The target was Group-specific protein from Bacillaceae.

Target sequence: MKYYIASSFQNKENVQAVSQYLFSKGHVNTYDWTLNERANTVDQLERIGTLEKQAVADCDLFILYLPGGKGSHVELGLALAYGKKVLIYREKAFSPEEASSFYYVEGVNHVFGDLEKLFKLF

Starting minibinder sequence: MTRKEAERILKILLELVKKDPDKALEILAEAILEAKDEESKKNAKWVLEELKEKNEMINIMYNIFFN

Predicted structure:
Amino acid sequence: MKYYIASSFQNKENVQAVSQYLFSKGHVNTYDWTLNERANTVDQLERIGTLEKQAVADCDLFILYLPGGKGSHVELGLALAYGKKVLIYREKAFSPEEASSFYYVEGVNHVFGDLEKLFKLF
Amino acid sequence: MTRKEAERILKILLELVKKDPDKALEILAEAILEAKDEESKKNAKWVLEELKEKNEMINIMYNIFFN
Repeated sequence: MKYYIASSFQNKENVQAVSQYLFSKGHVNTYDWTLNERANTVDQLERIGTLEKQAVADCDLFILYLPGGKGSHVELGLALAYGKKVLIYREKAFSPEEASSFYYVEGVNHVFGDLEKLFKLF
Repeated sequence: MTRKEAERILKILLELVKKDPDKALEILAEAILEAKDEESKKNAKWVLEELKEKNEMINIMYNIFFN
């Protein structure tokens, strides 16, 4: 199945570990943004944003690896609007102020706990 | 499929999901596909909903891969 993982750059290594596992199970990442350098120009942001938008549109499964950033939450909105299957993963509890109401709309699945719990789905 | 048969199948699947959840879902999907009369469809759906309710991993797997 094709997947896309949205997160924040600080989670880069954990996201790469998830991608390596999913690759070992025969899944395909639609765009690996963890290979990107930090974007600092409008031209770089336009190119990356276009690629990420297309990657969300192309995926079968959208995975939000929390904690995320502004970009990952925009991508969650795209995934919901495209009617994608959505899985939100978090290892640690967060306060209600850290949560978005969009985490709890119909069709959003949640995995909480150790990364092994996420891997067991695949 | 009768209700008694569905209850027996659910017990078997609840044990199977502990060691091979992919196989348990495959068996259930085939049972749903093969249900032709209304009693069989109703009971196959009941097995699915009970299995999803009793096993959160199966609920998530079904929603992602089969629904």

Structures and binding changes alike were predicted by computer, not measured at the bench.

## Variant 1

Asn63Asp, Phe65Tyr, Phe66Ser and Asn67Glu changed the end of the binder's fourth helix and its tail. Asn63 had hydrogen-bonded to target Asn109, Phe65 had rested against target Met1, Leu121 and Phe122, and Phe66 and Asn67 had grazed target Lys85.

The variant ranked worse than the starting design, which remained the parent for further swaps. It had no reliable placement on the target. The added acids may have been poorly suited to the edge of a hydrophobic patch.

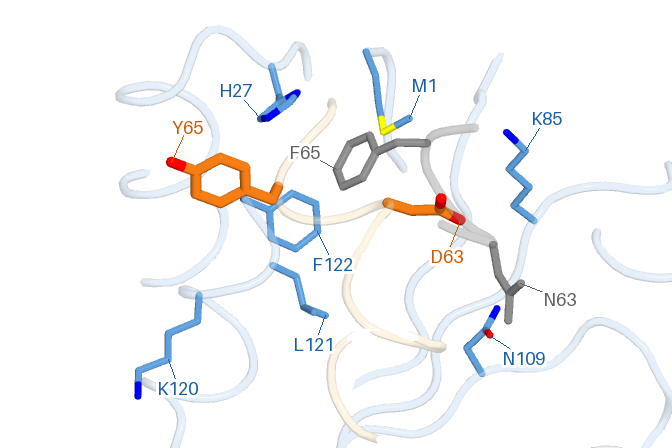
Phe65Tyr and Asn63Asp on the parent's pose near target Met1, Asn109 and Leu121, with old side chains gray, new ones orange and target residues blue. In every panel, a dashed line is a polar contact in that particular model; only those that persist from model to model count as bonds in the text.

## Variant 2

Asn63Leu was paired with Phe65Tyr in helix 4. The asparagine had bonded to target Asn109, and the phenylalanine had covered target Met1, Leu121 and Phe122.

Predicted affinity fell, and the binding mode was uncertain. Leucine's side chain cannot hydrogen-bond, which offered one explanation, but the shared Phe65Tyr could also have accounted for this result and the previous one.

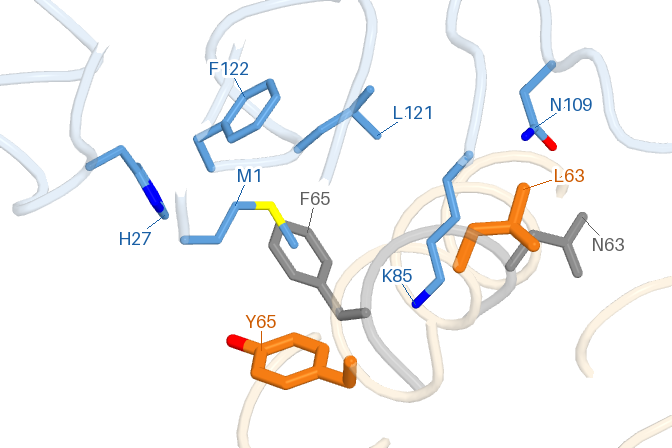
Phe65Tyr and Asn63Leu overlaid on the parent's pose, near target Met1, Asn109 and Phe122.

## Variant 3

Asn63Tyr and Ile64Leu altered neighbors in helix 4. Asn63 had bonded to target Asn109, while Ile64 had contacted target Met1, Leu61 and Leu87 and made a backbone hydrogen bond to target Lys85.

This design was expected to be a weaker binder, and its contacts could not be assigned. Acidic, aliphatic and aromatic replacements for Asn63 had now all accompanied losses, suggesting that its small amide was useful, though it was never changed alone.

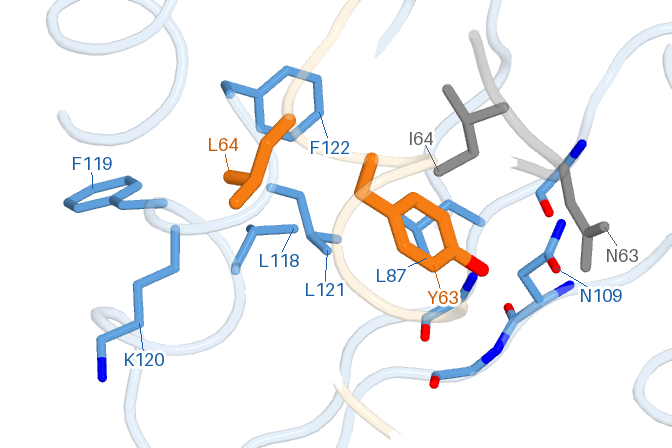
Ile64Leu and Asn63Tyr on the parent's pose, beside target Leu87, Asn109 and Leu121.

## Variant 4

Lys4Glu in helix 1 and Ile32Val in helix 2 were combined with Met61Ala and Phe65Tyr in helix 4. Lys4 and Ile32 had made no lasting target contact. Met61 had leaned on target Leu121, and Phe65 on target Met1, Leu121 and Phe122.

Predicted affinity rose sharply, and this variant became the parent. Ala61 only brushed target Leu121. Tyr65 stayed against target Met1, hydrogen-bonded to the backbone of target Leu121, and took over from Ile64 in making a backbone hydrogen bond to target Lys85. Helix 2 also gained contacts: Asp22 and Leu25 settled against target Lys120, with Asp22 forming a salt bridge. Glu4 and Val32 stayed clear of the interface.

The smaller alanine may have let the binder seat differently, with tyrosine's hydroxyl adding a polar anchor. No swap could be credited alone, however, and Phe65Tyr had already appeared in two lower-ranked variants, so any benefit from it apparently depended on context.

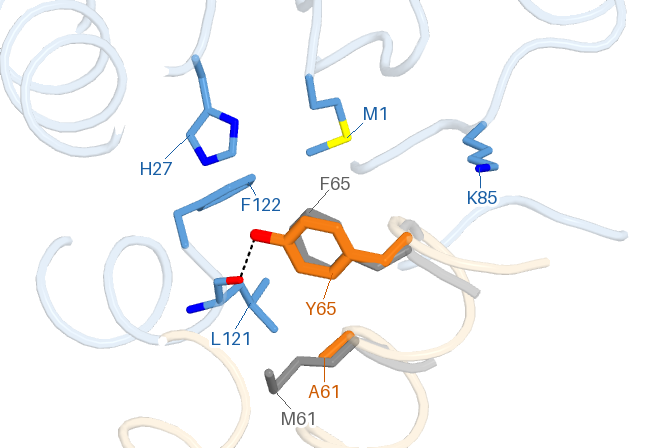
Phe65Tyr and Met61Ala with target Met1, His27, Lys85, Leu121 and Phe122.

## Variant 5

Asp22Trp and Leu25Ser replaced the helix 2 residues lying against target Lys120, including its salt-bridge partner.

The pair was expected to reduce affinity greatly, and no dependable complex emerged. Lysine offers both a charged tip and a hydrocarbon stem. Tryptophan could not balance the charge and serine could cover little of the stem, so either swap may have contributed.

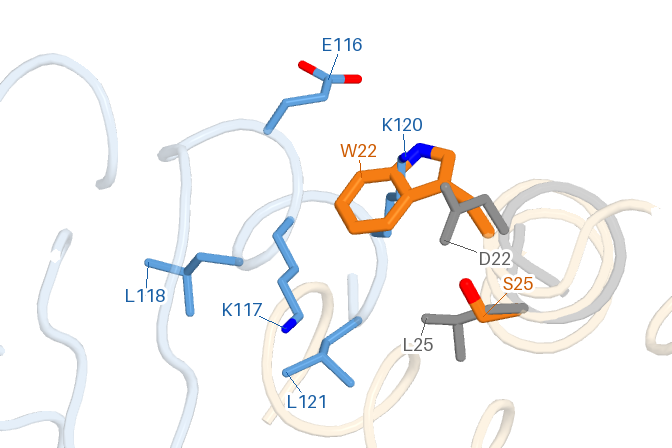
Asp22Trp and Leu25Ser on the parent's pose, around target Lys117, Lys120 and Leu121.

## Variant 6

Leu25Phe and Leu33Asp both lay in helix 2, where Leu25 had contacted target Lys120 and Leu33 had lain along target Lys25.

The design ranked far worse than the parent, with its position unresolved. Although aspartate can pair with lysine, this contact may have relied on nonpolar packing along the lysine stem. The bulkier ring at binder position 25 was another possible cause.

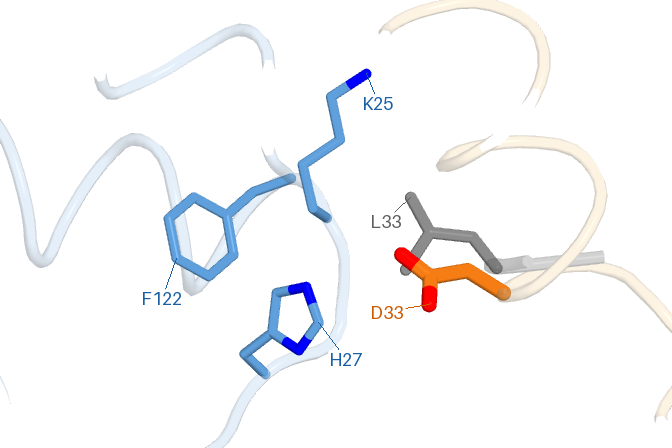
Leu33Asp overlaid on the parent's pose, near target Lys25, His27 and Phe122.

## Variant 7

Leu25Asp came with Met57Leu, Phe66Glu and Asn67Tyr. Leu25 had touched target Lys120, and Met57 in helix 4 had reached target Val111, Lys117 and Leu121. Phe66 and Asn67 had only skimmed target Lys85.

Predicted binding was much reduced, and there was no trustworthy pose to inspect. Placing acids near target lysines apparently did not offset the other changes, which included losing a hydrophobic leucine and a long, flexible methionine.

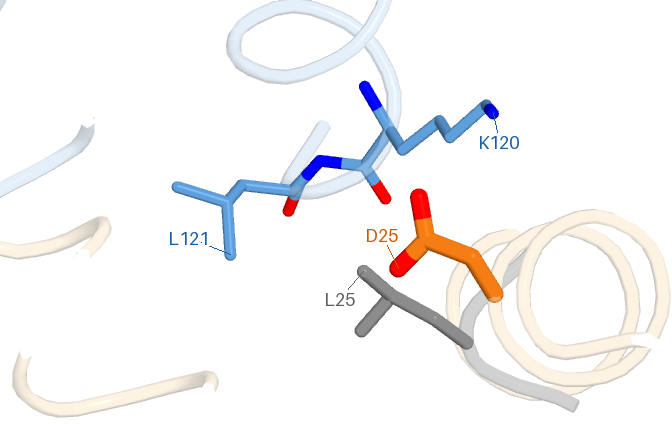
Leu25Asp on the parent's pose, beside target Lys120 and Leu121.

## Variant 8

The swaps were Leu25Ala, Met57Leu, Ala61Ile and Tyr65Ser. Leu25 had met target Lys120, Met57 had spanned target Val111, Lys117 and Leu121, and Ala61 had just reached that same leucine. Tyr65 had covered target Met1 and hydrogen-bonded with target Lys85 and Leu121.

A far weaker binder was predicted, without a settled orientation. Shrinking binder positions 25 and 65 probably removed packing surface, while branched side chains at 57 and 61 may have fitted poorly.

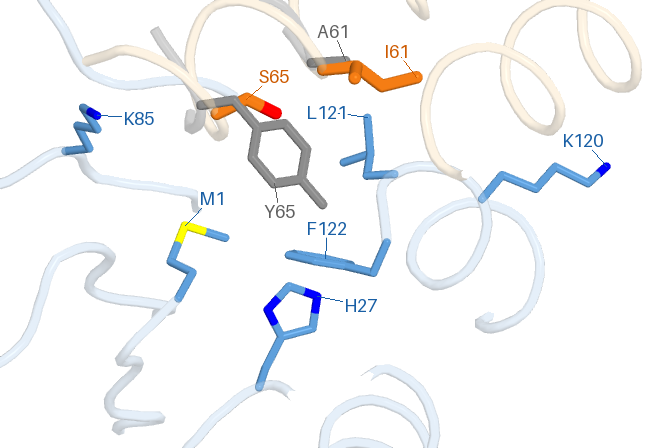
Tyr65Ser and Ala61Ile on the parent's pose, facing target Met1, Lys85 and Leu121.

## Variant 9

Tyr65Val and Asn67Tyr in effect moved a tyrosine from helix 4 to the tail. Tyr65 had lain on target Met1 and bonded with target Lys85 and Leu121, whereas Asn67 had hardly reached that lysine.

Predicted affinity fell steeply, and the binder shifted. Val65 contacted target Leu121 and Phe122, and Tyr67 made a backbone hydrogen bond to target Lys85. Ile64 slid from target Leu121 and Phe122 to Leu87 and Asn109, and Leu33 left target Lys25. This suggested that Tyr65 had helped hold both helices in register.

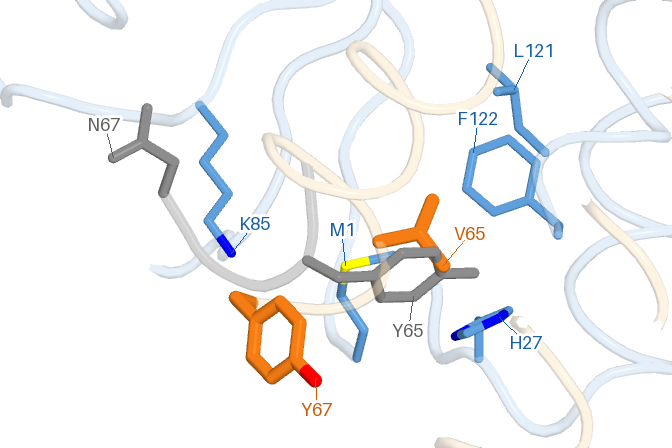
Tyr65Val and Asn67Tyr with target Met1, Lys85, Leu121 and Phe122.

## Variant 10

Asp22Ser in helix 2 was tried with Phe66Val in helix 4. Asp22 had formed the salt bridge to target Lys120, and Phe66 had made glancing contact with target Lys85.

The variant ranked much worse and could not be placed with confidence. Loss of the charge pair was a plausible cause, consistent with variant 5, although valine's low helix propensity could also have mattered.

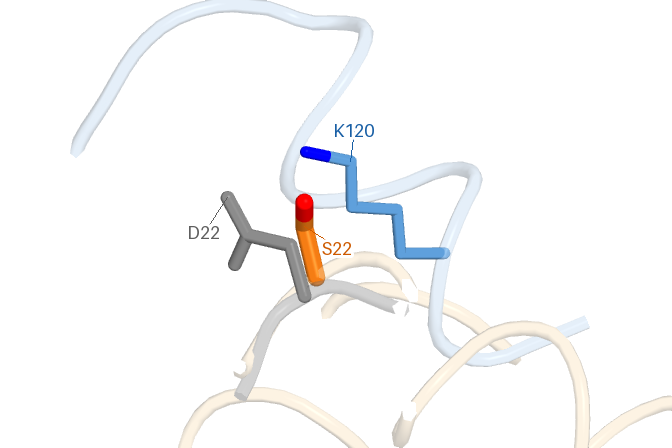
Asp22Ser overlaid on the parent's pose, next to target Lys120.

## Variant 11

Ala61Gly and Phe66Asp changed helix 4 residues that had only brushed target Leu121 and Lys85, respectively.

Together they were expected to reduce affinity severely, and the modelled arrangement was unreliable. The sparse original contacts did not explain so large a loss. Glycine and aspartate both form helices poorly, so helix 4 itself may have been destabilized.

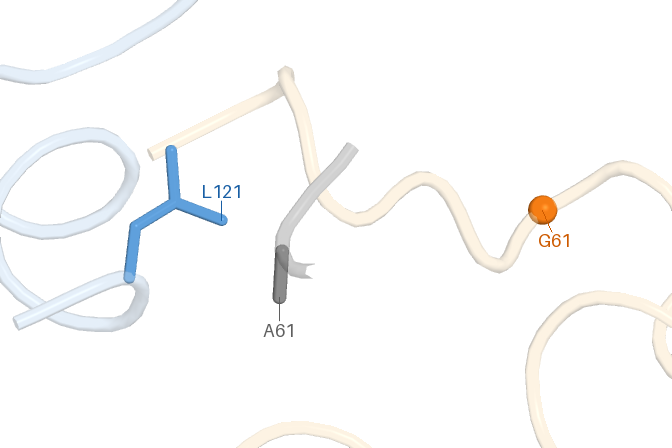
Ala61Gly on the parent's pose, opposite target Leu121.

## Variant 12

Leu25Met was combined with Ile60His. Leu25 had rested on target Lys120, while Ile60 in helix 4 had nestled among target Asn109, Val111 and Leu121.

Predicted binding was strongly reduced, leaving the new contacts unknown. A flat, polar histidine seemed a poor substitute for isoleucine on this largely nonpolar surface, though the effect of the methionine could not be separated.

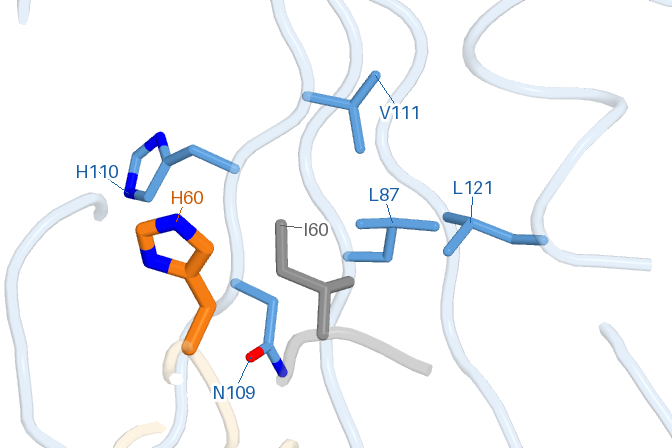
Ile60His on the parent's pose, among target Asn109, Val111 and Leu121.

## Variant 13

Leu14Lys in helix 1 and Ala44Val in helix 3 replaced residues that had no persistent contact with the target.

The design ranked better and became the new parent. Neither Lys14 nor Val44 engaged the target, so their contacts did not explain the gain. An indirect effect on how the binder's helices packed together was possible.

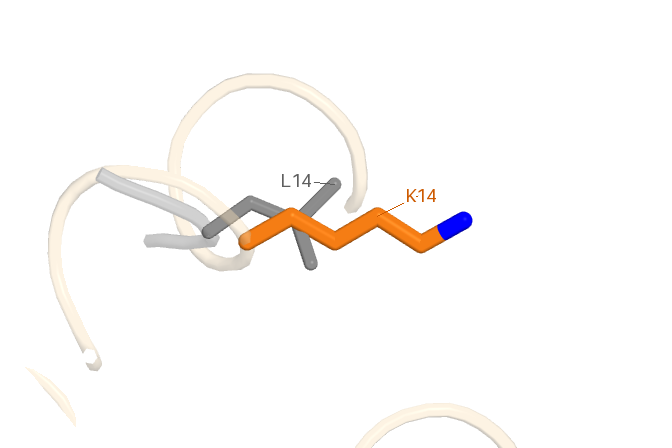
Leu14Lys in the binder, with no target residue near enough to draw.

## Variant 14

Leu25Asp and Leu33Gln in helix 2 accompanied Ile64Glu and Phe66Tyr in helix 4. In the new parent, Leu25 had touched target Lys120 and Leu121, Leu33 target Lys25, and Ile64 target Leu61, Leu121 and Phe122. Phe66 had grazed target Lys85.

Predicted affinity dropped a long way, with no clear binding mode. Polar groups had replaced much of the hydrophobic face, and burying glutamate at binder position 64 would probably have been especially costly.

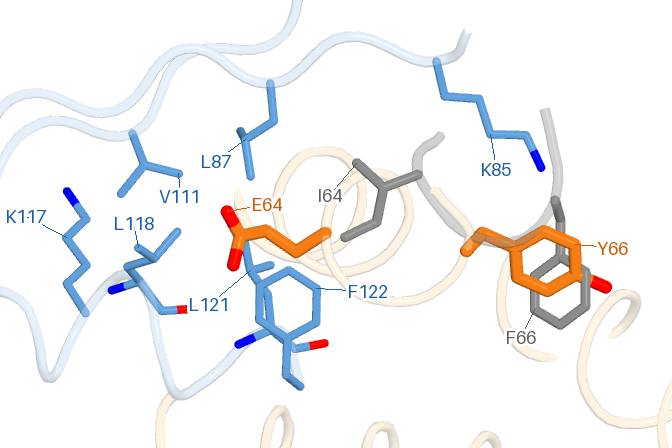
Ile64Glu and Phe66Tyr on the parent's pose, near target Lys85, Leu121 and Phe122.

## Variant 15

Ala61Phe in helix 4 was paired with Asn67Gln in the tail. The old residues had made only marginal contact with target Leu121 and Lys85, respectively.

This variant was expected to be a much weaker binder. Phe61 pressed on target Leu121, but Leu25 and Ile64 lost that leucine and Met57 lost target Val111. Ile64 regained its backbone bond to target Lys85 and Tyr65 reached target His27, without making up the difference. The large ring likely propped its neighbors away from the surface, consistent with the gain that accompanied Met61Ala.

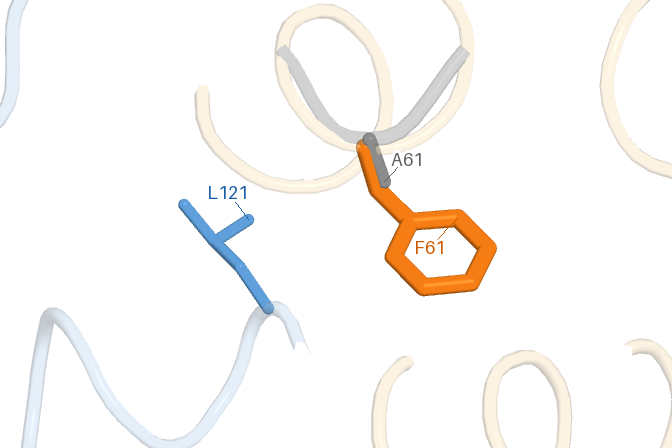
Ala61Phe beside target Leu121.

## Variant 16

Lys42Glu in helix 3 came with Tyr65Trp. Lys42 had no regular target partner, while Tyr65 had covered target Met1 and hydrogen-bonded with target Lys85 and Leu121.

Predicted binding was reduced. Trp65 preserved those interactions and added target His27, and Glu42 stayed off the interface, but Leu25 lost contact with target Leu121. The larger ring may have nudged the binder aside, although the charge reversal could also have contributed.

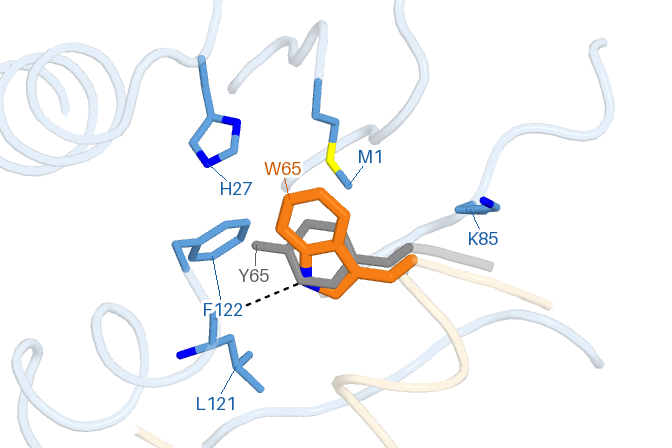
Tyr65Trp with target Met1, His27, Lys85 and Leu121.

## Variant 17

Ala29Thr and Leu33Glu changed helix 2, and Ile60Val and Ile64Glu changed helix 4. Ala29 had sat against target Phe122 and Leu33 against target Lys25. Ile60 had met target Asn109 and Leu121, and Ile64 target Leu61, Leu121 and Phe122.

The combination ranked far worse, and its geometry was uncertain. As in variant 14, polar side chains at binder positions 33 and 64 probably disrupted nonpolar packing.

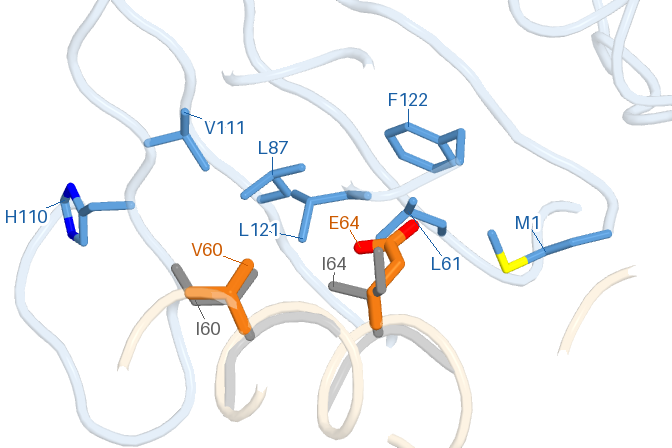
Ile64Glu and Ile60Val on the parent's pose, facing target Leu61, Leu121 and Phe122.

## Variant 18

Asp22Trp, Leu25Asp, Ile60Thr and Ala61Val were made together. Asp22 had paired with target Lys120, Leu25 had contacted target Lys120 and Leu121, Ile60 had touched target Asn109 and Leu121, and Ala61 had skimmed that leucine.

A large fall in predicted affinity followed, with no credible placement. Moving the acid along helix 2 evidently did not rescue the design, which may have lost both the salt bridge and its close fit around target Leu121.

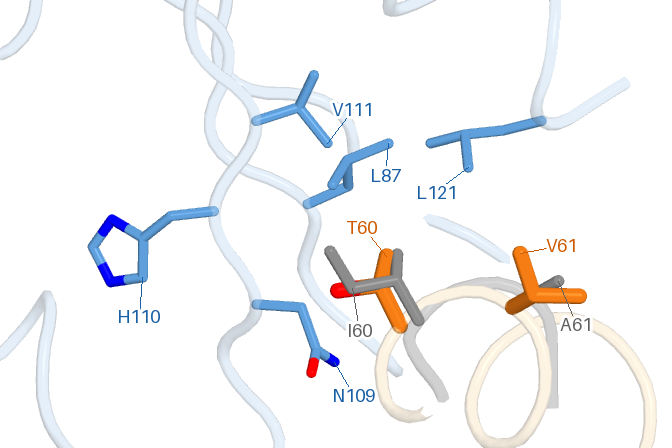
Ile60Thr and Ala61Val near target Asn109, Val111 and Leu121.

## Variant 19

Leu25Phe and Ala29Val were joined by Met57Ala and Phe66Leu. Leu25 had lain against target Lys120 and Leu121, Ala29 against target Phe122, and Met57 across target Val111, Lys117 and Leu121. Phe66 had scarcely met target Lys85.

The swaps were expected to reduce affinity greatly, and no firm pose was found. Extra bulk on helix 2 may have crowded the target, while alanine at binder position 57 may have left a gap.

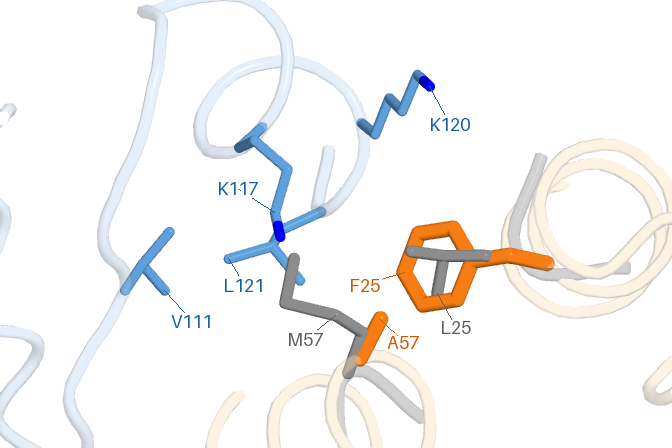
Leu25Phe and Met57Ala with target Val111, Lys117, Lys120 and Leu121.

## Final design

Variant 13 was the best overall and ranked far better than the start, with a confidently predicted interface. It carried Lys4Glu, Leu14Lys, Ile32Val, Ala44Val, Met61Ala and Phe65Tyr.

Final sequence: MTREEAERILKILKELVKKDPDKALEILAEAVLEAKDEESKKNVKWVLEELKEKNEMINIAYNIYFN

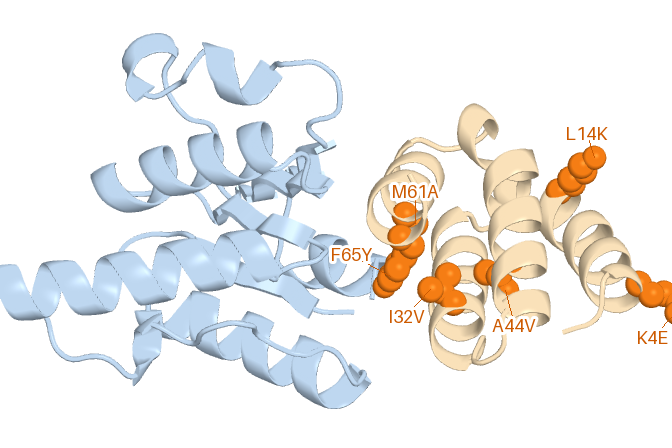
The final complex, with the target pale blue, the binder pale orange and side chains that differ from the start as orange spheres.

## What the target wanted

The predictions favored a close hydrophobic fit of binder helices 2 and 4 around target Leu121 and Phe122. Leu25, Ile60 and Ile64 supplied aliphatic bulk, Met57 supplied flexible reach, and Ala29 fitted against the target's phenylalanine. Leu33 extended this face to target Lys25. Binder position 61 did best as alanine, small but still helix-forming.

Around that core, the favored polar anchors were an acid at binder position 22 for target Lys120, an amide at 63 for target Asn109, and tyrosine at 65, which covered target Met1 and hydrogen-bonded with target Lys85 and the Leu121 backbone.

Because swaps always came in groups, these preferences remained inferences, and positions away from the interface also mattered. The predictions disfavored designs that put polar or charged residues at binder positions 25, 33, 60 or 64, replaced the polar anchors, shortened Met57, or gave position 61 either glycine or a bulky side chain.